Substitutions in a nanobody against the exodeoxyribonuclease 7 small subunit

The starting design was a 112-residue nanobody modelled against the helices of the exodeoxyribonuclease 7 small subunit from Alphaproteobacteria. All structures and binding effects described here were computed, and none was measured at the bench.

Target sequence: MSDQTEMEKEISQMSFEQALEALEEIVDSLESGNVALEQSIQIYQRGNLLRLHCEAKLKDAQSKIEKITGEGDGGAGDGGAGDGENPGTEPLDIG

Starting nanobody, numbered sequentially rather than by an antibody scheme: EVQLVESGGGLVQAGGSLRLSCVASGIDFKHNPLAWYRQPPGNERDWVATIQGKVLNYADSVKGRFTVSRDNAKNTLYLQMNSLEPEDTATYYCWDYNSRIWGQGTLVTVSS

Predicted complex (target, then binder):
């Protein structure tokens, strides 16, 4: 069974913010330094899929902004999303 | 050795509720991404919900009806299923993304 296919079923349904937050959790996990090599490979694999998903979402958002501003020929829009709904607690950080 | 054991499945009428449990051992329960998947009879396994740290994700087909949660002290992953429909009939599995180990599954049957 392809584990990558199962992860793709999950990741394809994430919003940009969800995928970015999941990616941040992966970075945290790898920075701990207590992850065995085999586990590090699996974690890195998931991180790469999440990164690609984030890039796709940014590209899509950029296209929509270009459509909206196409009359003005302005390139000043960056697709920043409003955020303040989840002021997270500090993640566990073990160095 | 990694072991995942699901429970809480059964027969329930449409519109009803059920809570599934998955007890895990041998994994870094607090940090590992953990998920619920389901396999309807005669079909492929489909993704249901994932919990990774504070990040919760749901398949569109279950959003607003299902809630994933966990109790780190008990190494237990939960799936609260509300407003059940016959299409939710499946064997439900938990999955640990890092070890790639699946549980043996618990059957949920939703009758109309």

The nanobody's framework residues Y37, R45 and W47 lay along target E6, K9, E10 and Q13. CDR2 reached target E10 and the stretch from Q18 to E25, while P33 in CDR1 rested on target R46. CDR3 spanned two helical segments of the target, touching D3 to E10 on one side and Q42 to R46 on the other. Each round was compared with the best design so far, called the reference.

Round 1 tried L56G in CDR2, and predicted affinity was lower. The leucine had no consistent target contact, yet the variant could not be placed reliably. Glycine may have loosened the support for the loop, though the contacts offered no explanation.

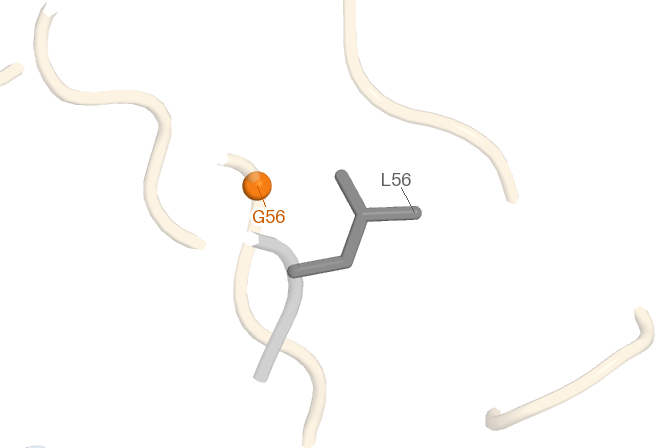
L56G has no target residue near enough to draw; close-ups show the old side chain in gray, the new one in orange and target residues in blue. The close-ups each come from a single predicted structure, whose polar contacts are dashed; the discussion ignores those that don't recur across predictions.

Round 2 combined T50V and L56M in CDR2 and was inferior by the score. T50 had packed against target E10 and hydrogen-bonded to it, whereas the variant had no dependable binding geometry. Valine has threonine's shape without its hydroxyl, so losing that bond is a plausible cause, but L56M could also have contributed.

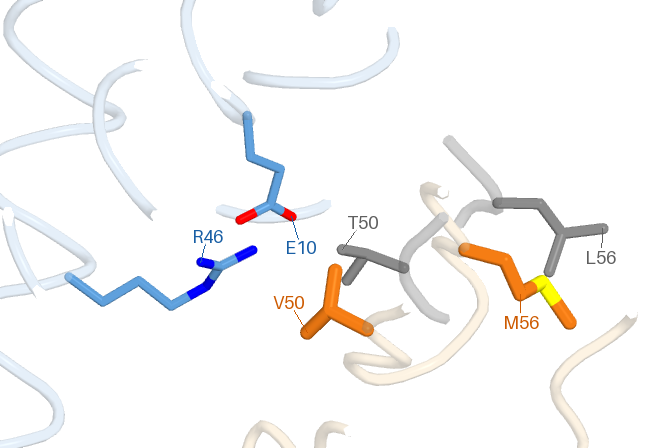
T50V and L56M with target E10 and R46.

In round 3, K54R in CDR2 was predicted to be neutral. Lysine and arginine both only grazed target E25, so trading one positive side chain for another changed little. The starting design remained the reference.

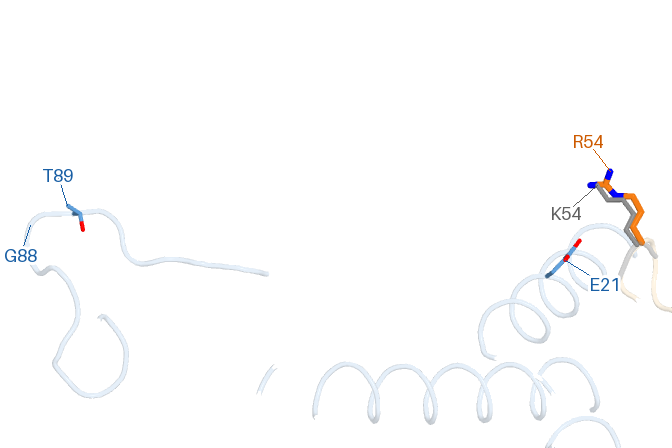
K54R with target E21, G88 and T89.

Round 4 introduced Q52H and G53R in CDR2, and predicted affinity was far higher. Q52 had packed against target A22 and E25 and hydrogen-bonded to the A22 backbone and to R46. H52 instead lay against target E25 and I26. Where G53 had hardly reached the target, R53 packed against E25 and S29 and formed a salt bridge with E25. Binder V55 also gained contact with target A22 and E25, while binder N57 let go of target Q18.

A long positive side chain suits this acidic stretch of helix, although neither substitution was tested alone and the credit cannot be divided. Both were carried forward in the new reference.

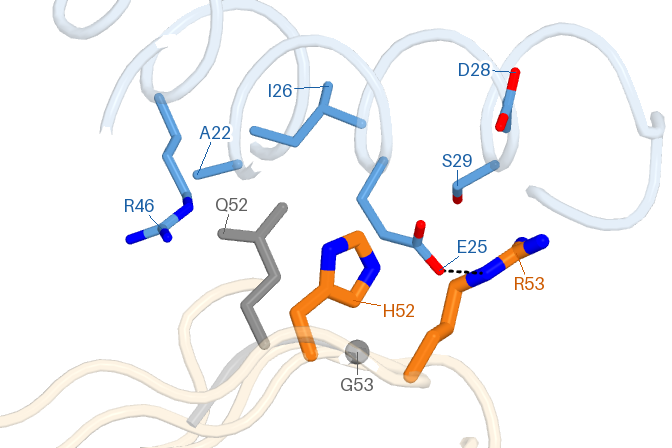
Q52H and G53R with target A22, E25, I26, D28, S29 and R46.

N32I in CDR1, tried in round 5, was predicted to be deleterious. The asparagine had hydrogen-bonded to target Q39, and the isoleucine merely brushed target I43. A polar interaction had apparently been given up for very little hydrophobic packing.

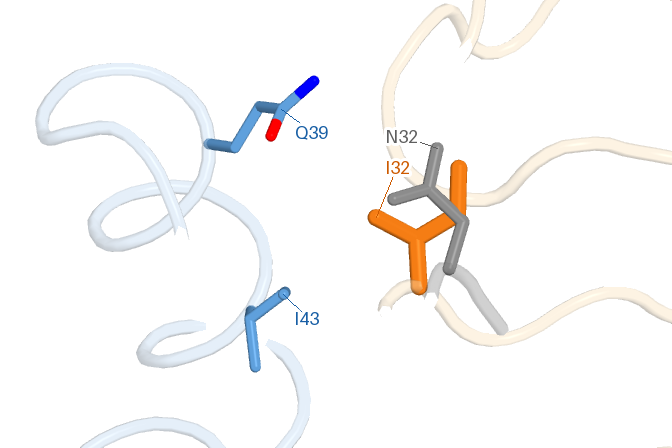
N32I with target Q39 and I43.

Round 6 made D28T in the binder's CDR1, which was inferior by the score. The aspartate had been in marginal contact with target N34 and Q39, and the threonine had no lasting partner. Binder W95 also lost its packing against target E6. These small changes did not clearly explain the result.

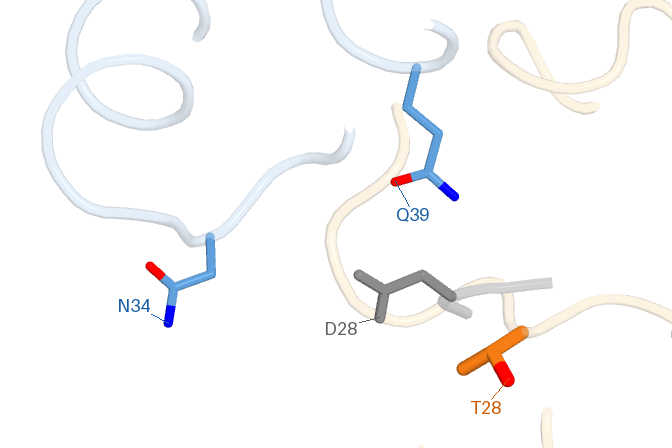
Binder D28T with target N34 and Q39.

Round 7 paired A59S in CDR2 with Y97G in CDR3, and predicted affinity was much lower. Position 59 skimmed target Q13 both before and after. Y97, however, had packed against target M7, E10 and R46 and hydrogen-bonded to E10, and glycine kept only a faint touch on M7. Binder W47, V55 and W95 lost packing too. Removing a ring that bridged two target segments is the likelier cause, though it was not isolated.

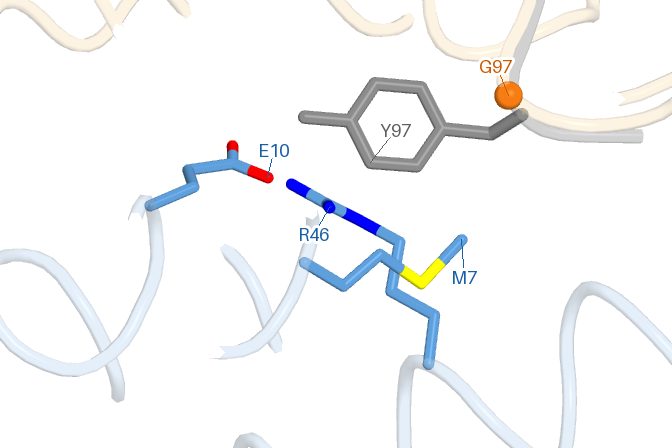
Y97G with target M7, E10 and R46.

In round 8, Y97H alone was predicted to be deleterious. Histidine still met target M7 and R46 and added Q42, but it lost both the packing and the hydrogen bond with E10. Binder W95 again came away from target E6. The smaller ring probably could not span the distance to the glutamate as tyrosine had.

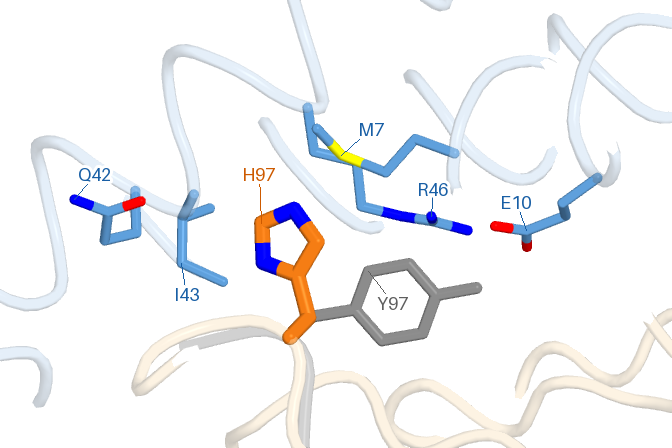
Y97H with target M7, E10, Q42, I43 and R46.

Round 9, with R53K in CDR2 and Y97F in CDR3, was far inferior by the score. K53 formed salt bridges with target E25 and D28 but lost arginine's packing against S29. F97 kept the ring contacts with target M7, E10 and R46 but had no hydroxyl to bond to E10, and binder N98 lost contact with target I43. Preserving charge and aromaticity was not enough, which suggests that the guanidinium group, the hydroxyl or both mattered.

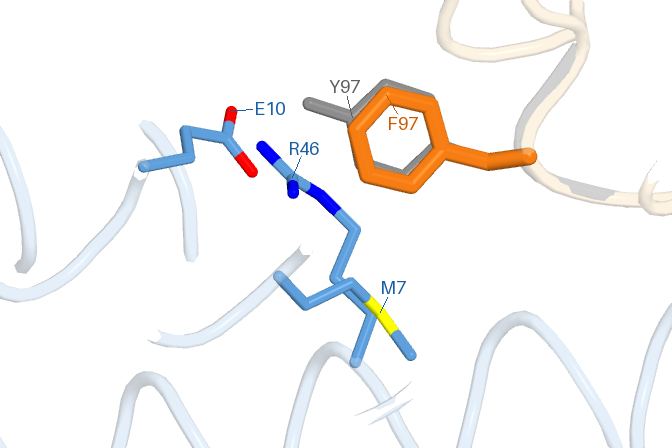
Y97F with target M7, E10 and R46.

With R53Y in round 10, predicted affinity was lower. Tyrosine still leaned on target E25, but the salt bridge and the contact with target S29 were gone. A neutral ring seems a poorer match than arginine for this acidic patch.

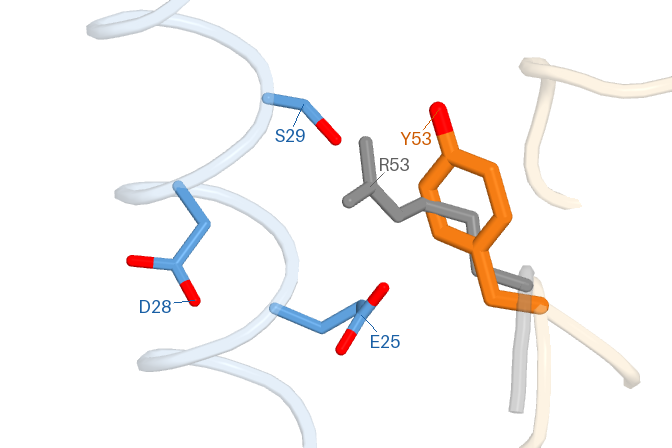
R53Y with target E25, D28 and S29.

Round 11 tested H52K in CDR2, which was predicted to be strongly deleterious. Histidine had sat against target E25 and I26, while the lysine variant gave no trustworthy model of the complex. Extra positive charge was evidently not useful everywhere near target E25, perhaps because a compact ring fits beside the hydrophobic I26 better than a flexible, charged chain.

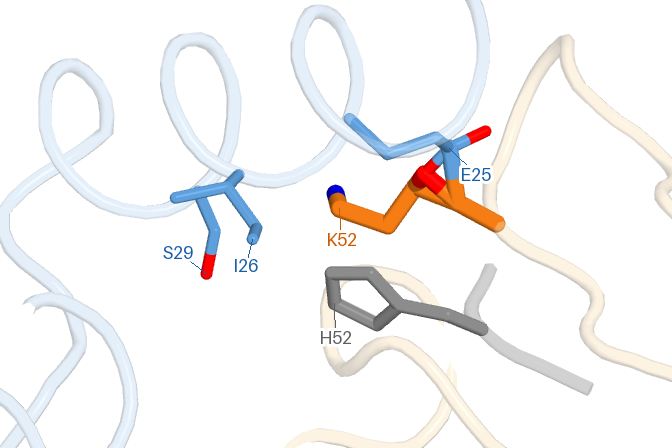
H52K with target E25, I26 and S29.

N98A in CDR3, the substitution in round 12, was superior by the score. Asparagine had packed against target I43, and alanine kept that contact while adding target Q39. A methyl group may settle against this surface more easily than an amide, which must shed water to do so. N98A joined Q52H and G53R in the reference.

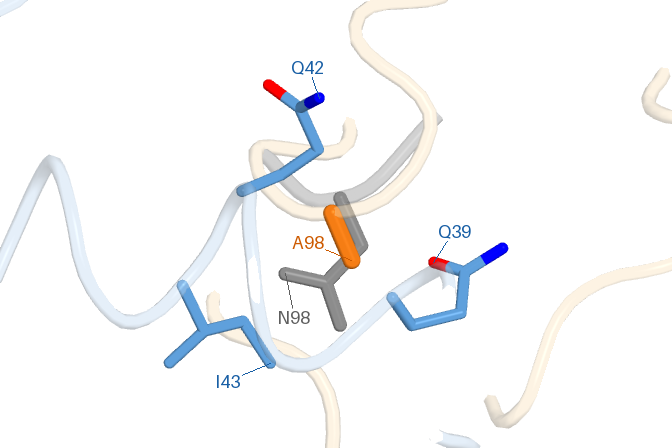
N98A with target Q39, Q42 and I43.

Round 13 made P33S in CDR1, and predicted affinity was far lower. In the reference, the proline rested on target I43 and R46. With serine, the nanobody's position on the target became uncertain. Proline provides both a nonpolar surface and a restrained backbone, and either could have been important.

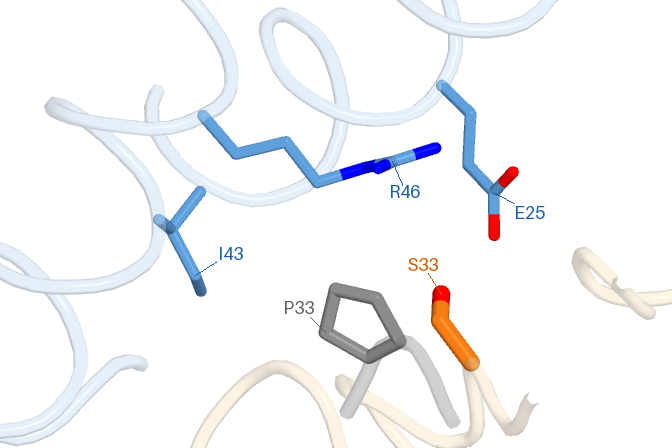
P33S with target E25, I43 and R46.

Round 14 combined V55M in CDR2 with Y97Q in CDR3 and was predicted to be deleterious. Methionine retained valine's contacts with target E21 and A22 but not E25. Glutamine kept the hydrogen bonds that Y97 now made to target E10 and R46, along with packing against M7 and R46, but no longer packed against E10.

Elsewhere, binder H31 and H52 gained hydrogen bonds to target S29, while the losses included the salt bridge from binder R45 to target E6. The added bonds apparently did not offset the losses, but neither substitution can be blamed alone.

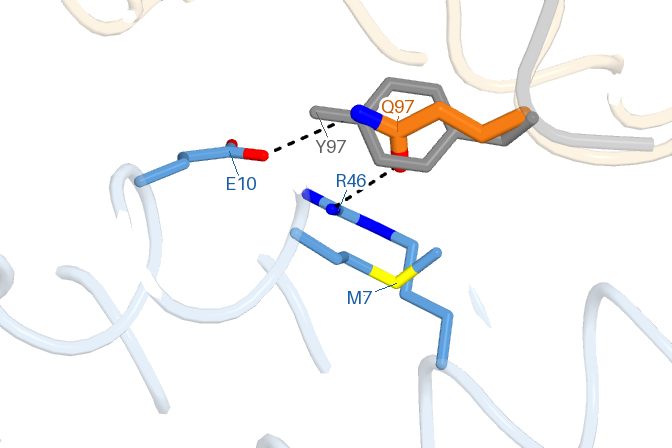
Y97Q with target M7, E10 and R46.

In round 15, P33L in CDR1 together with A59L in CDR2 was markedly inferior by the score. L33 held on to target R46 but lost I43, while L59 packed against target Q13, which alanine had only skimmed. Binder R45 lost its salt bridge to target E6, and binder W47 and K54 lost packing against target K9 and E25, respectively. Given round 13, removing the proline is the more likely cause.

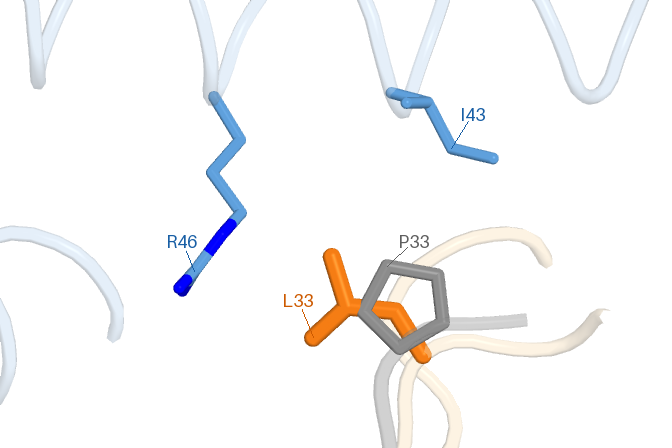
P33L with target I43 and R46.

Round 16 tried F29D in the binder's CDR1, which was predicted to be beneficial. Neither side chain made a persistent target contact. Binder N32 gained packing against target I43, while W95 lost target E6 and Y97 lost its hydrogen bond to target R46. The contacts did not account for the gain, which may have come indirectly through the shape of the loop. F29D was kept.

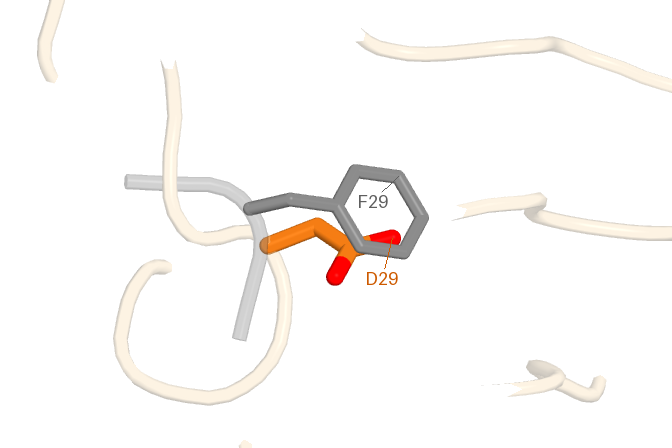
Binder F29D, with no target residue near enough to draw.

The best design overall carried F29D, Q52H, G53R and N98A. Its predicted affinity was far higher than that of the starting design, and its interface was modelled with confidence.

Final sequence: EVQLVESGGGLVQAGGSLRLSCVASGIDDKHNPLAWYRQPPGNERDWVATIHRKVLNYADSVKGRFTVSRDNAKNTLYLQMNSLEPEDTATYYCWDYASRIWGQGTLVTVSS

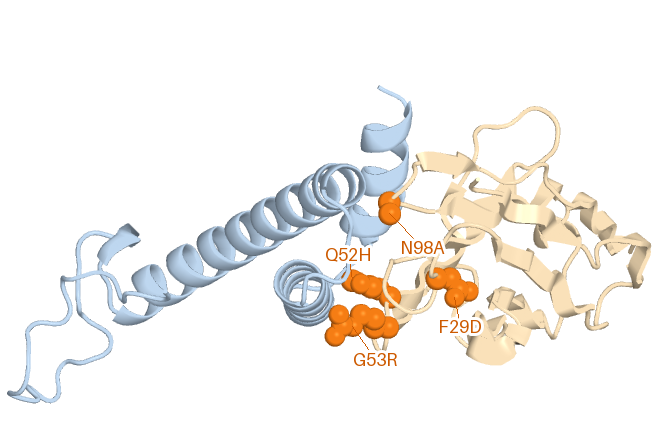
The final complex, with the target in pale blue, the binder in pale orange and the side chains changed from the start as orange spheres.

For this target, the predictions favored a CDR2 fitted to the acidic helix around target E25: histidine at binder position 52 against E25 and I26, arginine at 53 for a salt bridge plus packing, and valine at 55 lying along the helix. At binder position 97 they favored tyrosine, whose ring covered target M7, E10 and R46 while it also hydrogen-bonded to E10. Near target I43 they preferred compact nonpolar residues, proline at 33 and alanine at 98. The rest of the modelled interface included binder Y37, E44, R45, W47 and T50 along target E6 to Q13, and binder R100 linking target D3 with Q42 and Q45. Away from the interface, aspartate was preferred to phenylalanine at binder position 29.

The predictions argued against lysine at binder position 52, tyrosine at 53 and isoleucine at 32. Every variant that replaced binder P33 or Y97 fared worse, although several carried a second substitution. So did those that replaced binder D28 or L56, which suggests that a residue with little target contact should not be assumed free to change.